The target is a DUF302 domain-containing protein from Halobacteria.

Target sequence: MGGETGVSEGAGLVTVESSQSFDATMGRIRSAIRNNDALTLMTTVDHAANAQSTGMQLPPTTLLIFGNPNLGTPLMQASRSTAIDLPQKTLVWEEEGQVYVTYNDPQYLAARHGIDGQEEILSTIANALESLATGSGG

Starting nanobody, numbered sequentially along the chain: EVQLVESGGGVVQPGGSLRLSCVASRIDFSKSGMAWYRQTPGNQRDWLATITATGRTYYADSVKGRFTVSRDNAKNTVYLQMNSLRPEDTALYYCRDENNDYWGQGTLVTVSS

Structure prediction before any mutation:
């Protein structure tokens, strides 16, 4: 029995359980991004709404996409293919009444794209993703 | 307010080891990323290592393999285990709360014969 974080860590994903409703979790994360001068919310993708538009059903599943070019640009300078995985993103999703927040492990992304030597930037990204997912600072 | 107090510095011979501690107070330590930096006179503080709230670790190339960062959330403490110490590791060592940008006062490590 592992903790709620890292349910599928072998796949480069980190998942944290939220004790709040889907809407409250979305609001918390959106506000945290908006209140962080270093981050910009670029877009959201509502997968459940998209599924419904084609006559299919999906429990609440929304992707928030956000970034900071000061953090992302050095990664892309180190390996341009990193751009396919940027900006950073978190997924808020609900399954059987439990809300989850999932994000990409920055060390996995670095390994995927062959990035060496950007450890301080990766740690900054990791701290930001963990803070958004766990609600720390609030 | 956050208070960070480093300890464990001292004088050690080359090749030796030291373990630094940083005790945090007045924070929700379990939710903060913690880092170690060092500084020599006339130079900028150099980032050495970070441990995130969930225990993921990151290291500068200059210390990777020799230094290990760890945390004990029950004691509100972050550690830096320093092995295979070299004279160039002589510096004032600081811990930092990465989420709130607070610094400790530092602990001095001197590596000399």
């Amino acid at each position: 029995m592992g903790g709620e974080t890292g349910v599928s860590e072998g796949a480069g994903l980190v998942t944290v359980e939220s004790s709040q409703s889907f809407d409250a979790t979305m609001g918390r994360i959106r506000s945290a991004i908006r209140n962080n001068d270093a981050l910009t919310l670029m877009t959201t993708v509502d997968h459940a709404a998209n599924a419904q538009s084609t006559g299919m059903q999906l429990p609440p599943t929304t992707l928030l996409i956000f970034g900071n070019p000061n953090l992302g640009t050095p990664l892309m300078q180190a390996s341009r293919s990193t751009a396919i995985d940027l900006p950073q993103k978190t997924l808020v999703w609900e399954e059987e009444g439990q809300v989850y927040v999932t994000y990409n492990d920055p060390q996995y992304l670095a390994a995927r794209h062959g990035i060496d030597g950007q450890e301080e930037i990766l740690s900054t990204i990791a701290n930001a993703l963990e803070s958004l997912a766990t609600g720390s600072g609030g | 307010e956050v208070q960070l107090v480093e300890s464990g510095g001292g004088v050690v011979q080359p090749g030796g080891s030291l373990r630094l501690s940083c005790v945090a107070s007045r924070i929700d330590f379990s939710k903060s990323g913690m880092a170690w930096y060092r500084q020599t006179p006339g130079n900028q503080r150099d980032w050495l290592a970070t441990i995130t709230a969930t225990g993921r670790t990151y290291y500068a190339d200059s210390v990777k393999g020799r230094f290990t960062v760890s945390r004990d959330n029950a004691k509100n403490t972050v550690y830096l285990q320093m092995n295979s110490l070299r004279p160039e590791d002589t510096a004032l060592y600081y811990c930092r709360d990465e989420n709130n940008d607070y610094w400790g006062q530092g602990t001095l490590v001197t590596v000399s014969s």

All structures and outcomes here are computed predictions, not measurements.

## Mutant 1: R56G and Y58H

In the binder's CDR2, Arg56 forms a salt bridge with target Asp105, and Tyr58 lies against target Gln107, Leu122, Ser123 and Ala126. With R56G and Y58H, predicted binding is greatly reduced, and no reliable pose emerges. Losing the charge pair, shrinking the ring, or both could be responsible.

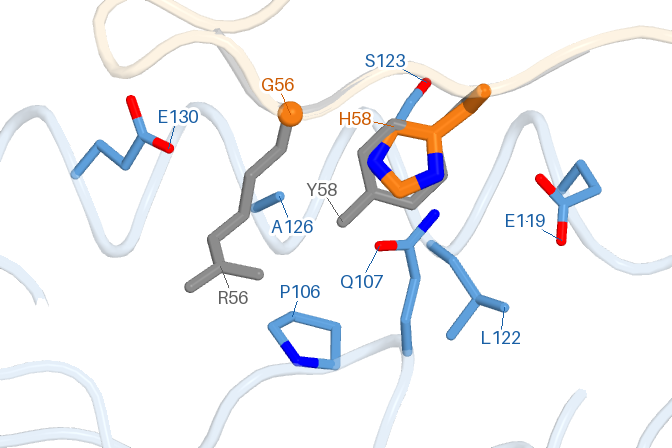
R56G and Y58H overlaid on the starting pose near target Gln107 and Leu122, with old side chains gray, new ones orange and target residues blue. The close-ups each come from a single predicted structure, whose polar contacts are dashed; a bond that most other predictions lack is treated as absent in the text.

## Mutant 2: A53Y and T54K

A53Y and T54K replace CDR2 residues that hydrogen-bond to target Glu130, both through the backbone and Thr54 also through its side chain. The mutant ranks far below the starting design and cannot be placed with confidence. Larger side chains may disturb the loop's fit around Glu130.

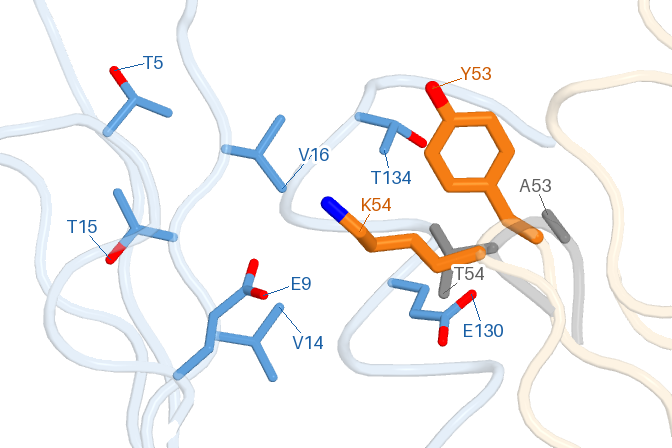
A53Y and T54K near target Val14, Glu130 and Thr134.

## Mutant 3: T52V and Y58T

T52V removes a CDR2 hydroxyl that hydrogen-bonds to target Glu130, while Y58T removes the ring lying on the helix around target Ser123. Predicted affinity decreases sharply, leaving no dependable pose. Valine has threonine's shape but not its hydrogen bond, although the missing ring could matter as much.

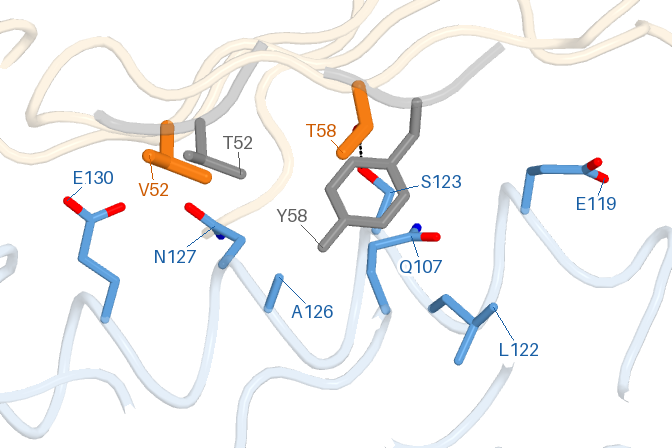
T52V and Y58T near target Leu122, Ala126 and Glu130.

## Mutant 4: T52K and E98T

Binder Thr52 bonds to target Glu130, whereas Glu98 in CDR3 only grazes target Asn127. The pair T52K and E98T is predicted to be very harmful, and the binding mode becomes uncertain. Lysine complements Glu130 in charge but may be too long to replace a close-fitting hydroxyl.

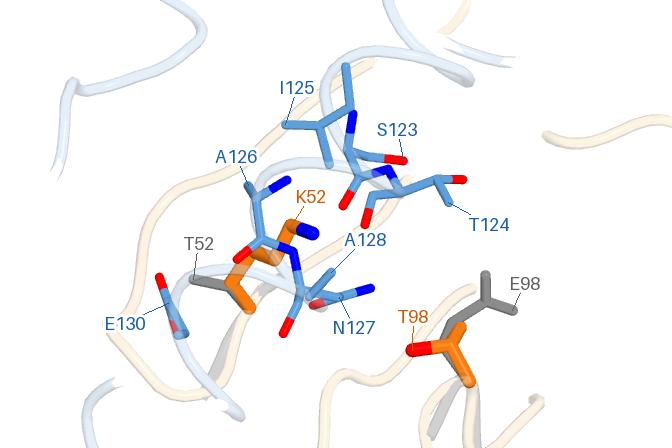
T52K and E98T overlaid on the starting pose near target Asn127 and Glu130.

## Mutant 5: K31R and A53M

K31R changes a CDR1 lysine resting on target Ser136, and A53M extends a residue held to target Glu130 by its backbone. Predicted affinity increases, and this mutant becomes the working design.

Arg31 hydrogen-bonds to target Ser136 and the Thr134 backbone. Met53 keeps the backbone bond and adds packing on Glu130 and Thr134, while binder Arg56 gains a bond to target Gln107. Fuller coverage of the helix end probably helps, though neither substitution is tested alone.

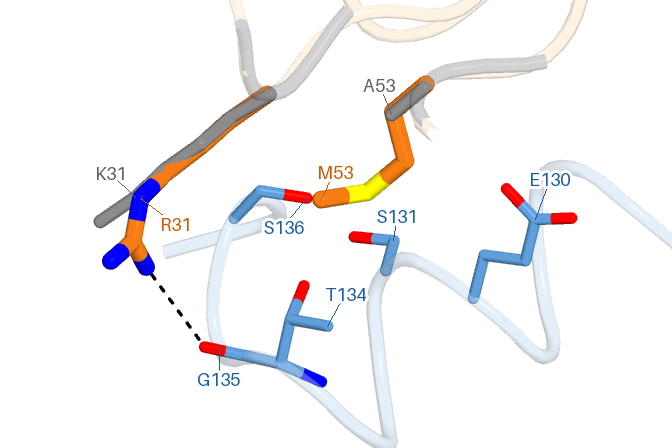
K31R and A53M near target Glu130, Thr134 and Ser136.

## Mutant 6: T50N and Y59N

In CDR2, Thr50 touches target Ser123, and the Tyr59 backbone bonds to target Glu119. With T50N and Y59N, the mutant scores below the working design.

Both contacts survive, and Asn50 adds a hydrogen bond to target Asn127. However, binder Arg56 loses its bond to Gln107 and Tyr58 its packing on Glu119, which may outweigh the gain.

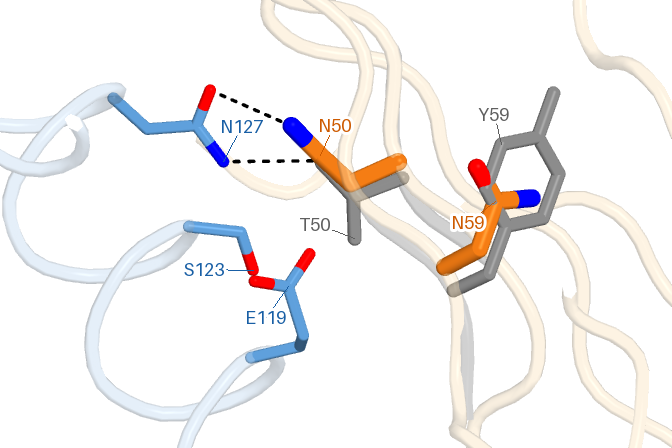
T50N and Y59N near target Glu119, Ser123 and Asn127.

## Mutant 7: M53A and T57L

M53A removes the side chain covering target Glu130 and Thr134, and T57L alters a CDR2 residue whose backbone bonds to target Gln107. Predicted binding is reduced.

The backbone bonds persist and binder Arg31 reaches target Gly135, but the methionine's packing is gone, as is Tyr58's contact with target Glu119. This suggests that Met53 contributes, although Leu57 may share the cost.

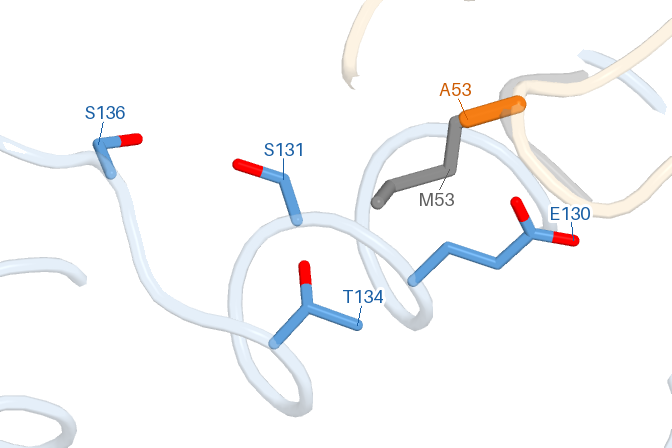
M53A near target Glu130 and Thr134.

## Mutant 8: M53K and R56L

Binder Met53 covers target Glu130 and Thr134, while Arg56 now pairs with both Glu9 and Asp105 on the target and bonds to Gln107. Introducing M53K and R56L causes a large decrease in predicted affinity.

Lys53 retains the packing and adds hydrogen bonds to target Thr134 and Ser136, but Leu56 merely brushes Glu130. The likelier cause is the loss of a positive partner for the acidic patch.

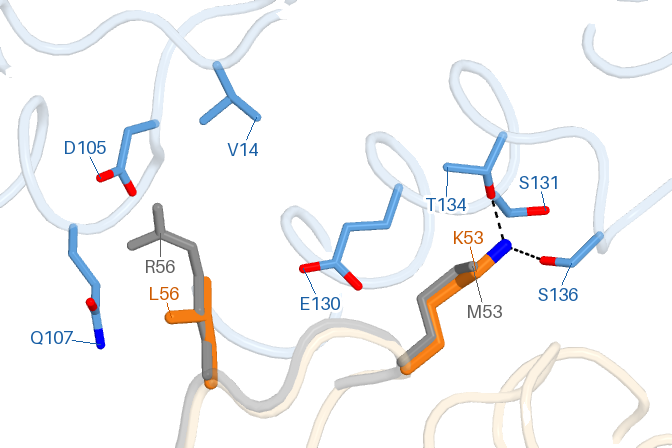
M53K and R56L near target Asp105, Gln107, Glu130 and Thr134.

## Mutant 9: G33K and T54R

G33K adds a side chain where CDR1 skims target Asn127, and T54R replaces a threonine bonded to target Glu130. The mutant ranks far lower, with no trustworthy pose. Lysine may crowd the helix, or arginine may suit the nearby nonpolar strand residues poorly.

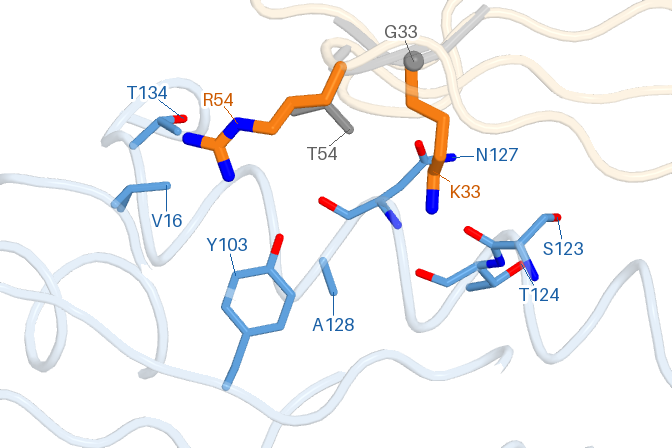
G33K and T54R overlaid on the working design's pose near target Val16, Tyr103 and Asn127.

## Mutant 10: T54Y and E98N

Binder Thr54 engages only target Glu130, and Glu98 sits at the fringe near target Asn127. With T54Y and E98N, predicted binding is improved, so both substitutions enter the working design.

Tyr54 reaches across to Val7, Val14, Val16 and Tyr103 on the target's strands. It keeps the backbone bond to Glu130 and also hydrogen-bonds to that residue's backbone and to Thr134, although binder Arg31 loses its Thr134 bond. Asn98 remains peripheral, so burying the ring on this hydrophobic patch is the more plausible source of the gain.

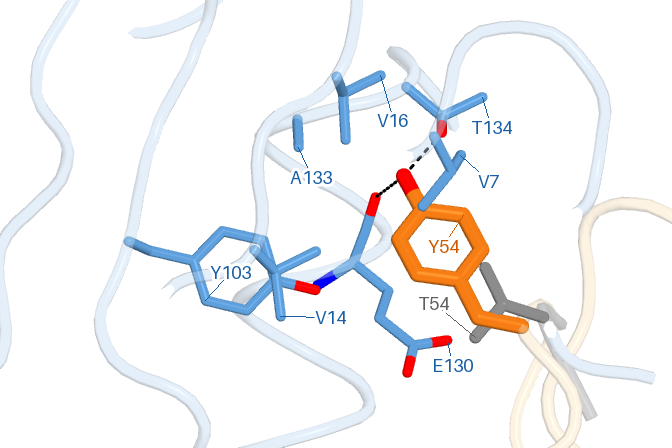
T54Y near target Val7, Val14, Val16, Tyr103 and Glu130.

## Mutant 11: R31N and Y54W

R31N shortens the side chain lying on target Thr134 and Ser136, while Y54W enlarges the ring on the hydrophobic patch. The result scores far below the working design.

Asn31 scarcely reaches Thr134. Trp54 still covers the patch, but binder Arg56 and Thr57 lose their bonds to target Gln107, and Tyr59 its bond to Glu119. The bulkier ring may displace CDR2, and new bonds from binder Tyr37 and Thr50 apparently do not compensate.

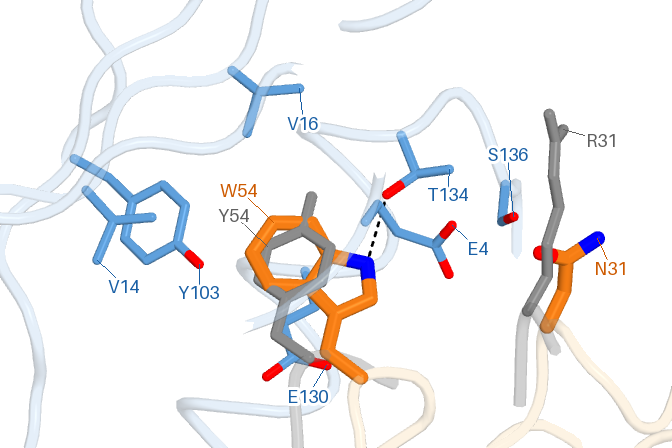
R31N and Y54W near target Val14, Tyr103, Thr134 and Ser136.

## Mutant 12: Y54K and Y59N

Binder Tyr54 occupies the hydrophobic patch, and the Tyr59 backbone holds target Glu119. Together, Y54K and Y59N are predicted to be strongly harmful.

Lys54 leaves the patch, touching target Thr5 and Glu130. Asn59 loses the backbone bond, and binder Arg56 its salt bridge to target Glu9. A flexible, charged chain is probably a poor substitute for a ring against valines.

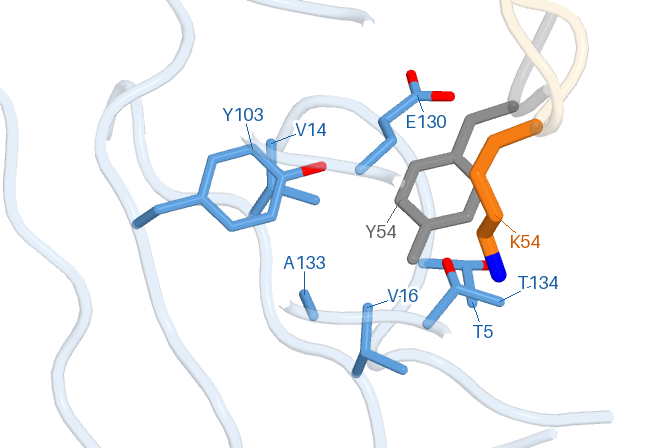
Y54K near target Thr5, Val14, Val16 and Glu130.

## Mutant 13: Y58D and N98I

Binder Tyr58 spans target Gln107, Glu119, Leu122, Ser123 and Ala126, whereas Asn98 hardly meets the target. After Y58D and N98I, predicted affinity decreases steeply and the pose is unresolved. Aspartate is the likelier cause, since it removes a broad surface and puts negative charge near Glu119.

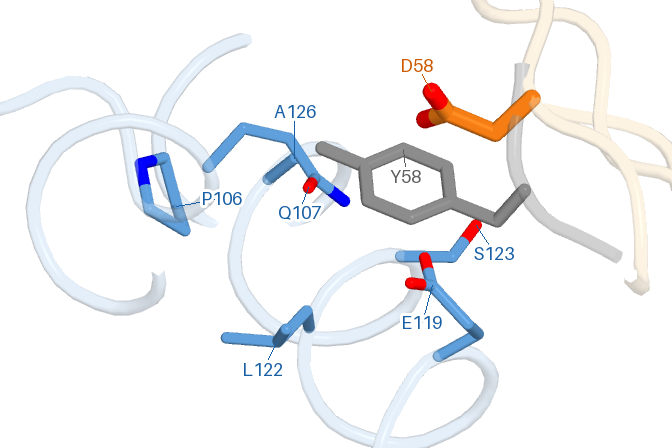
Y58D near target Gln107, Glu119 and Leu122.

## Mutant 14: Y54A and Y58L

Y54A and Y58L replace the rings on the target's strand patch and on its helix around Leu122, respectively. This mutant ranks much lower and has no credible pose. Alanine is too short to span the patch and leucine may not mimic a flat ring, but their effects cannot be separated.

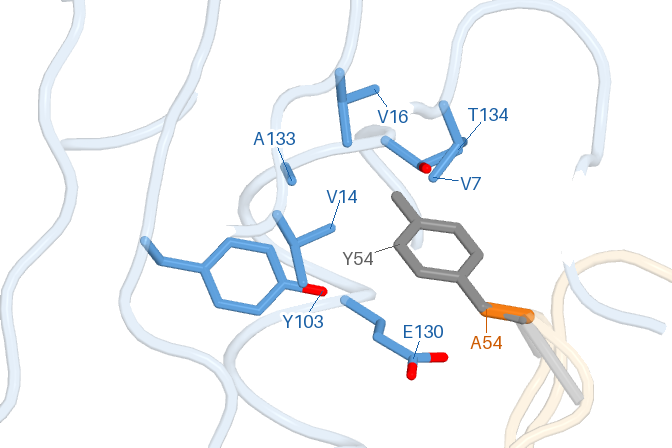
Y54A overlaid on the working design's pose near target Val7, Val14, Val16 and Tyr103.

## Mutant 15: Y54F and Y59E

Y54F removes the hydroxyl from the ring beside target Glu130 and Thr134, and Y59E changes the residue whose backbone bonds to target Glu119. Predicted binding is essentially unchanged, and the working design stays.

Phe54 keeps the valine contacts but loses target Tyr103 and the side-chain hydrogen bonds. Glu59 retains its backbone bond, and binder Arg31 gains bonds to target Thr134 and Ser136. The ring seems to matter more than its hydroxyl, though those gains could mask a cost.

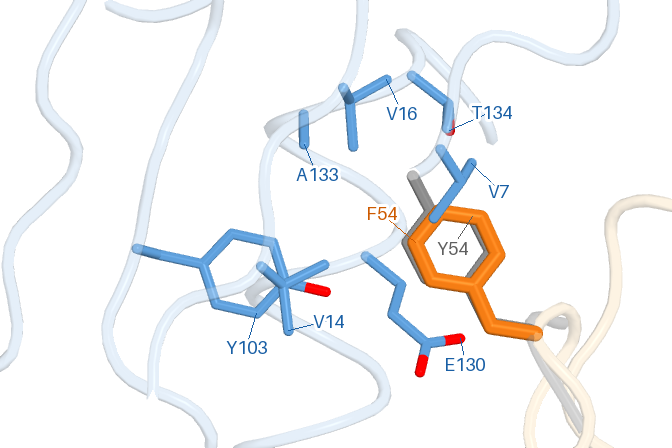
Y54F near target Val7, Val14, Val16 and Thr134.

## Mutant 16: Y54G and R56Y

Binder Tyr54 covers the target's valines, and Arg56 pairs with target Glu9 and Asp105. Predicted binding is much reduced by Y54G and R56Y.

Gly54 keeps only the backbone bond to target Glu130. Tyr56 touches and hydrogen-bonds to Glu9 but cannot form salt bridges. Both the vacated patch and the lost charge plausibly contribute.

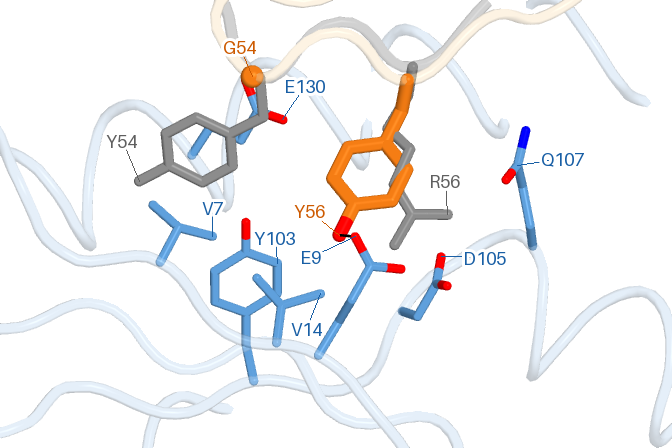
Y54G and R56Y near target Glu9, Val14 and Asp105.

## Mutant 17: G55L and Y59L

In CDR2, Gly55 has no stable target contact, and the Tyr59 backbone bonds to target Glu119. G55L with Y59L is predicted to be about harmless, and the working design is retained.

Leu55 and Leu59 only graze target Gly3 and Glu119, respectively. Binder Tyr54 and Arg56 lose hydrogen bonds, while Thr50 gains one to target Ser123. The contacts do not clearly explain the even result.

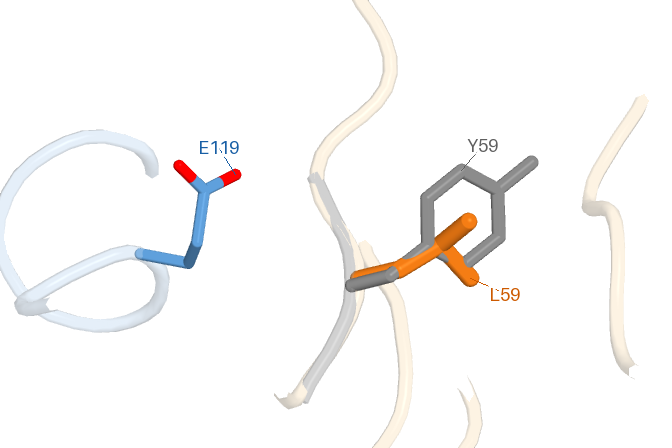
Y59L near target Glu119.

## The resulting design

The best design overall is mutant 10, carrying K31R, A53M, T54Y and E98N. It ranks far above the start, with a moderately confident predicted interface.

Final sequence: EVQLVESGGGVVQPGGSLRLSCVASRIDFSRSGMAWYRQTPGNQRDWLATITMYGRTYYADSVKGRFTVSRDNAKNTVYLQMNSLRPEDTALYYCRDNNNDYWGQGTLVTVSS

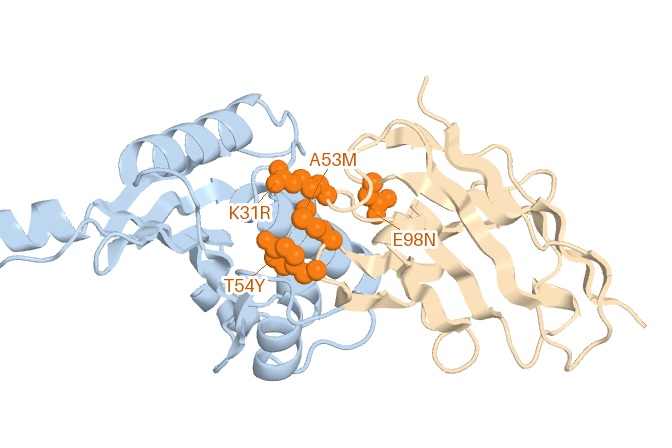
The final complex, with the target pale blue, the binder pale orange and side chains that differ from the start as orange spheres.

The predictions favor an interface carried by CDR2, though the paired substitutions make each position's role an inference. Binder position 54 prefers tyrosine or phenylalanine against target Val7, Val14 and Val16, and position 58 prefers tyrosine on the helix around Leu122. Position 56 favors arginine facing target Glu9 and Asp105, and position 52 a small hydroxyl-bearing side chain for Glu130. Met53 and Arg31 cover the helix end near target Thr134. Binder Trp47, against target Glu119 and Glu120, and Asn99, bonded to target Ser131, remain untested.

Positions 55 and 59 appear more tolerant. The predictions argue against removing the charge at 56, shrinking the ring at 58, replacing Thr52, or placing a basic, tiny or oversized side chain at 54.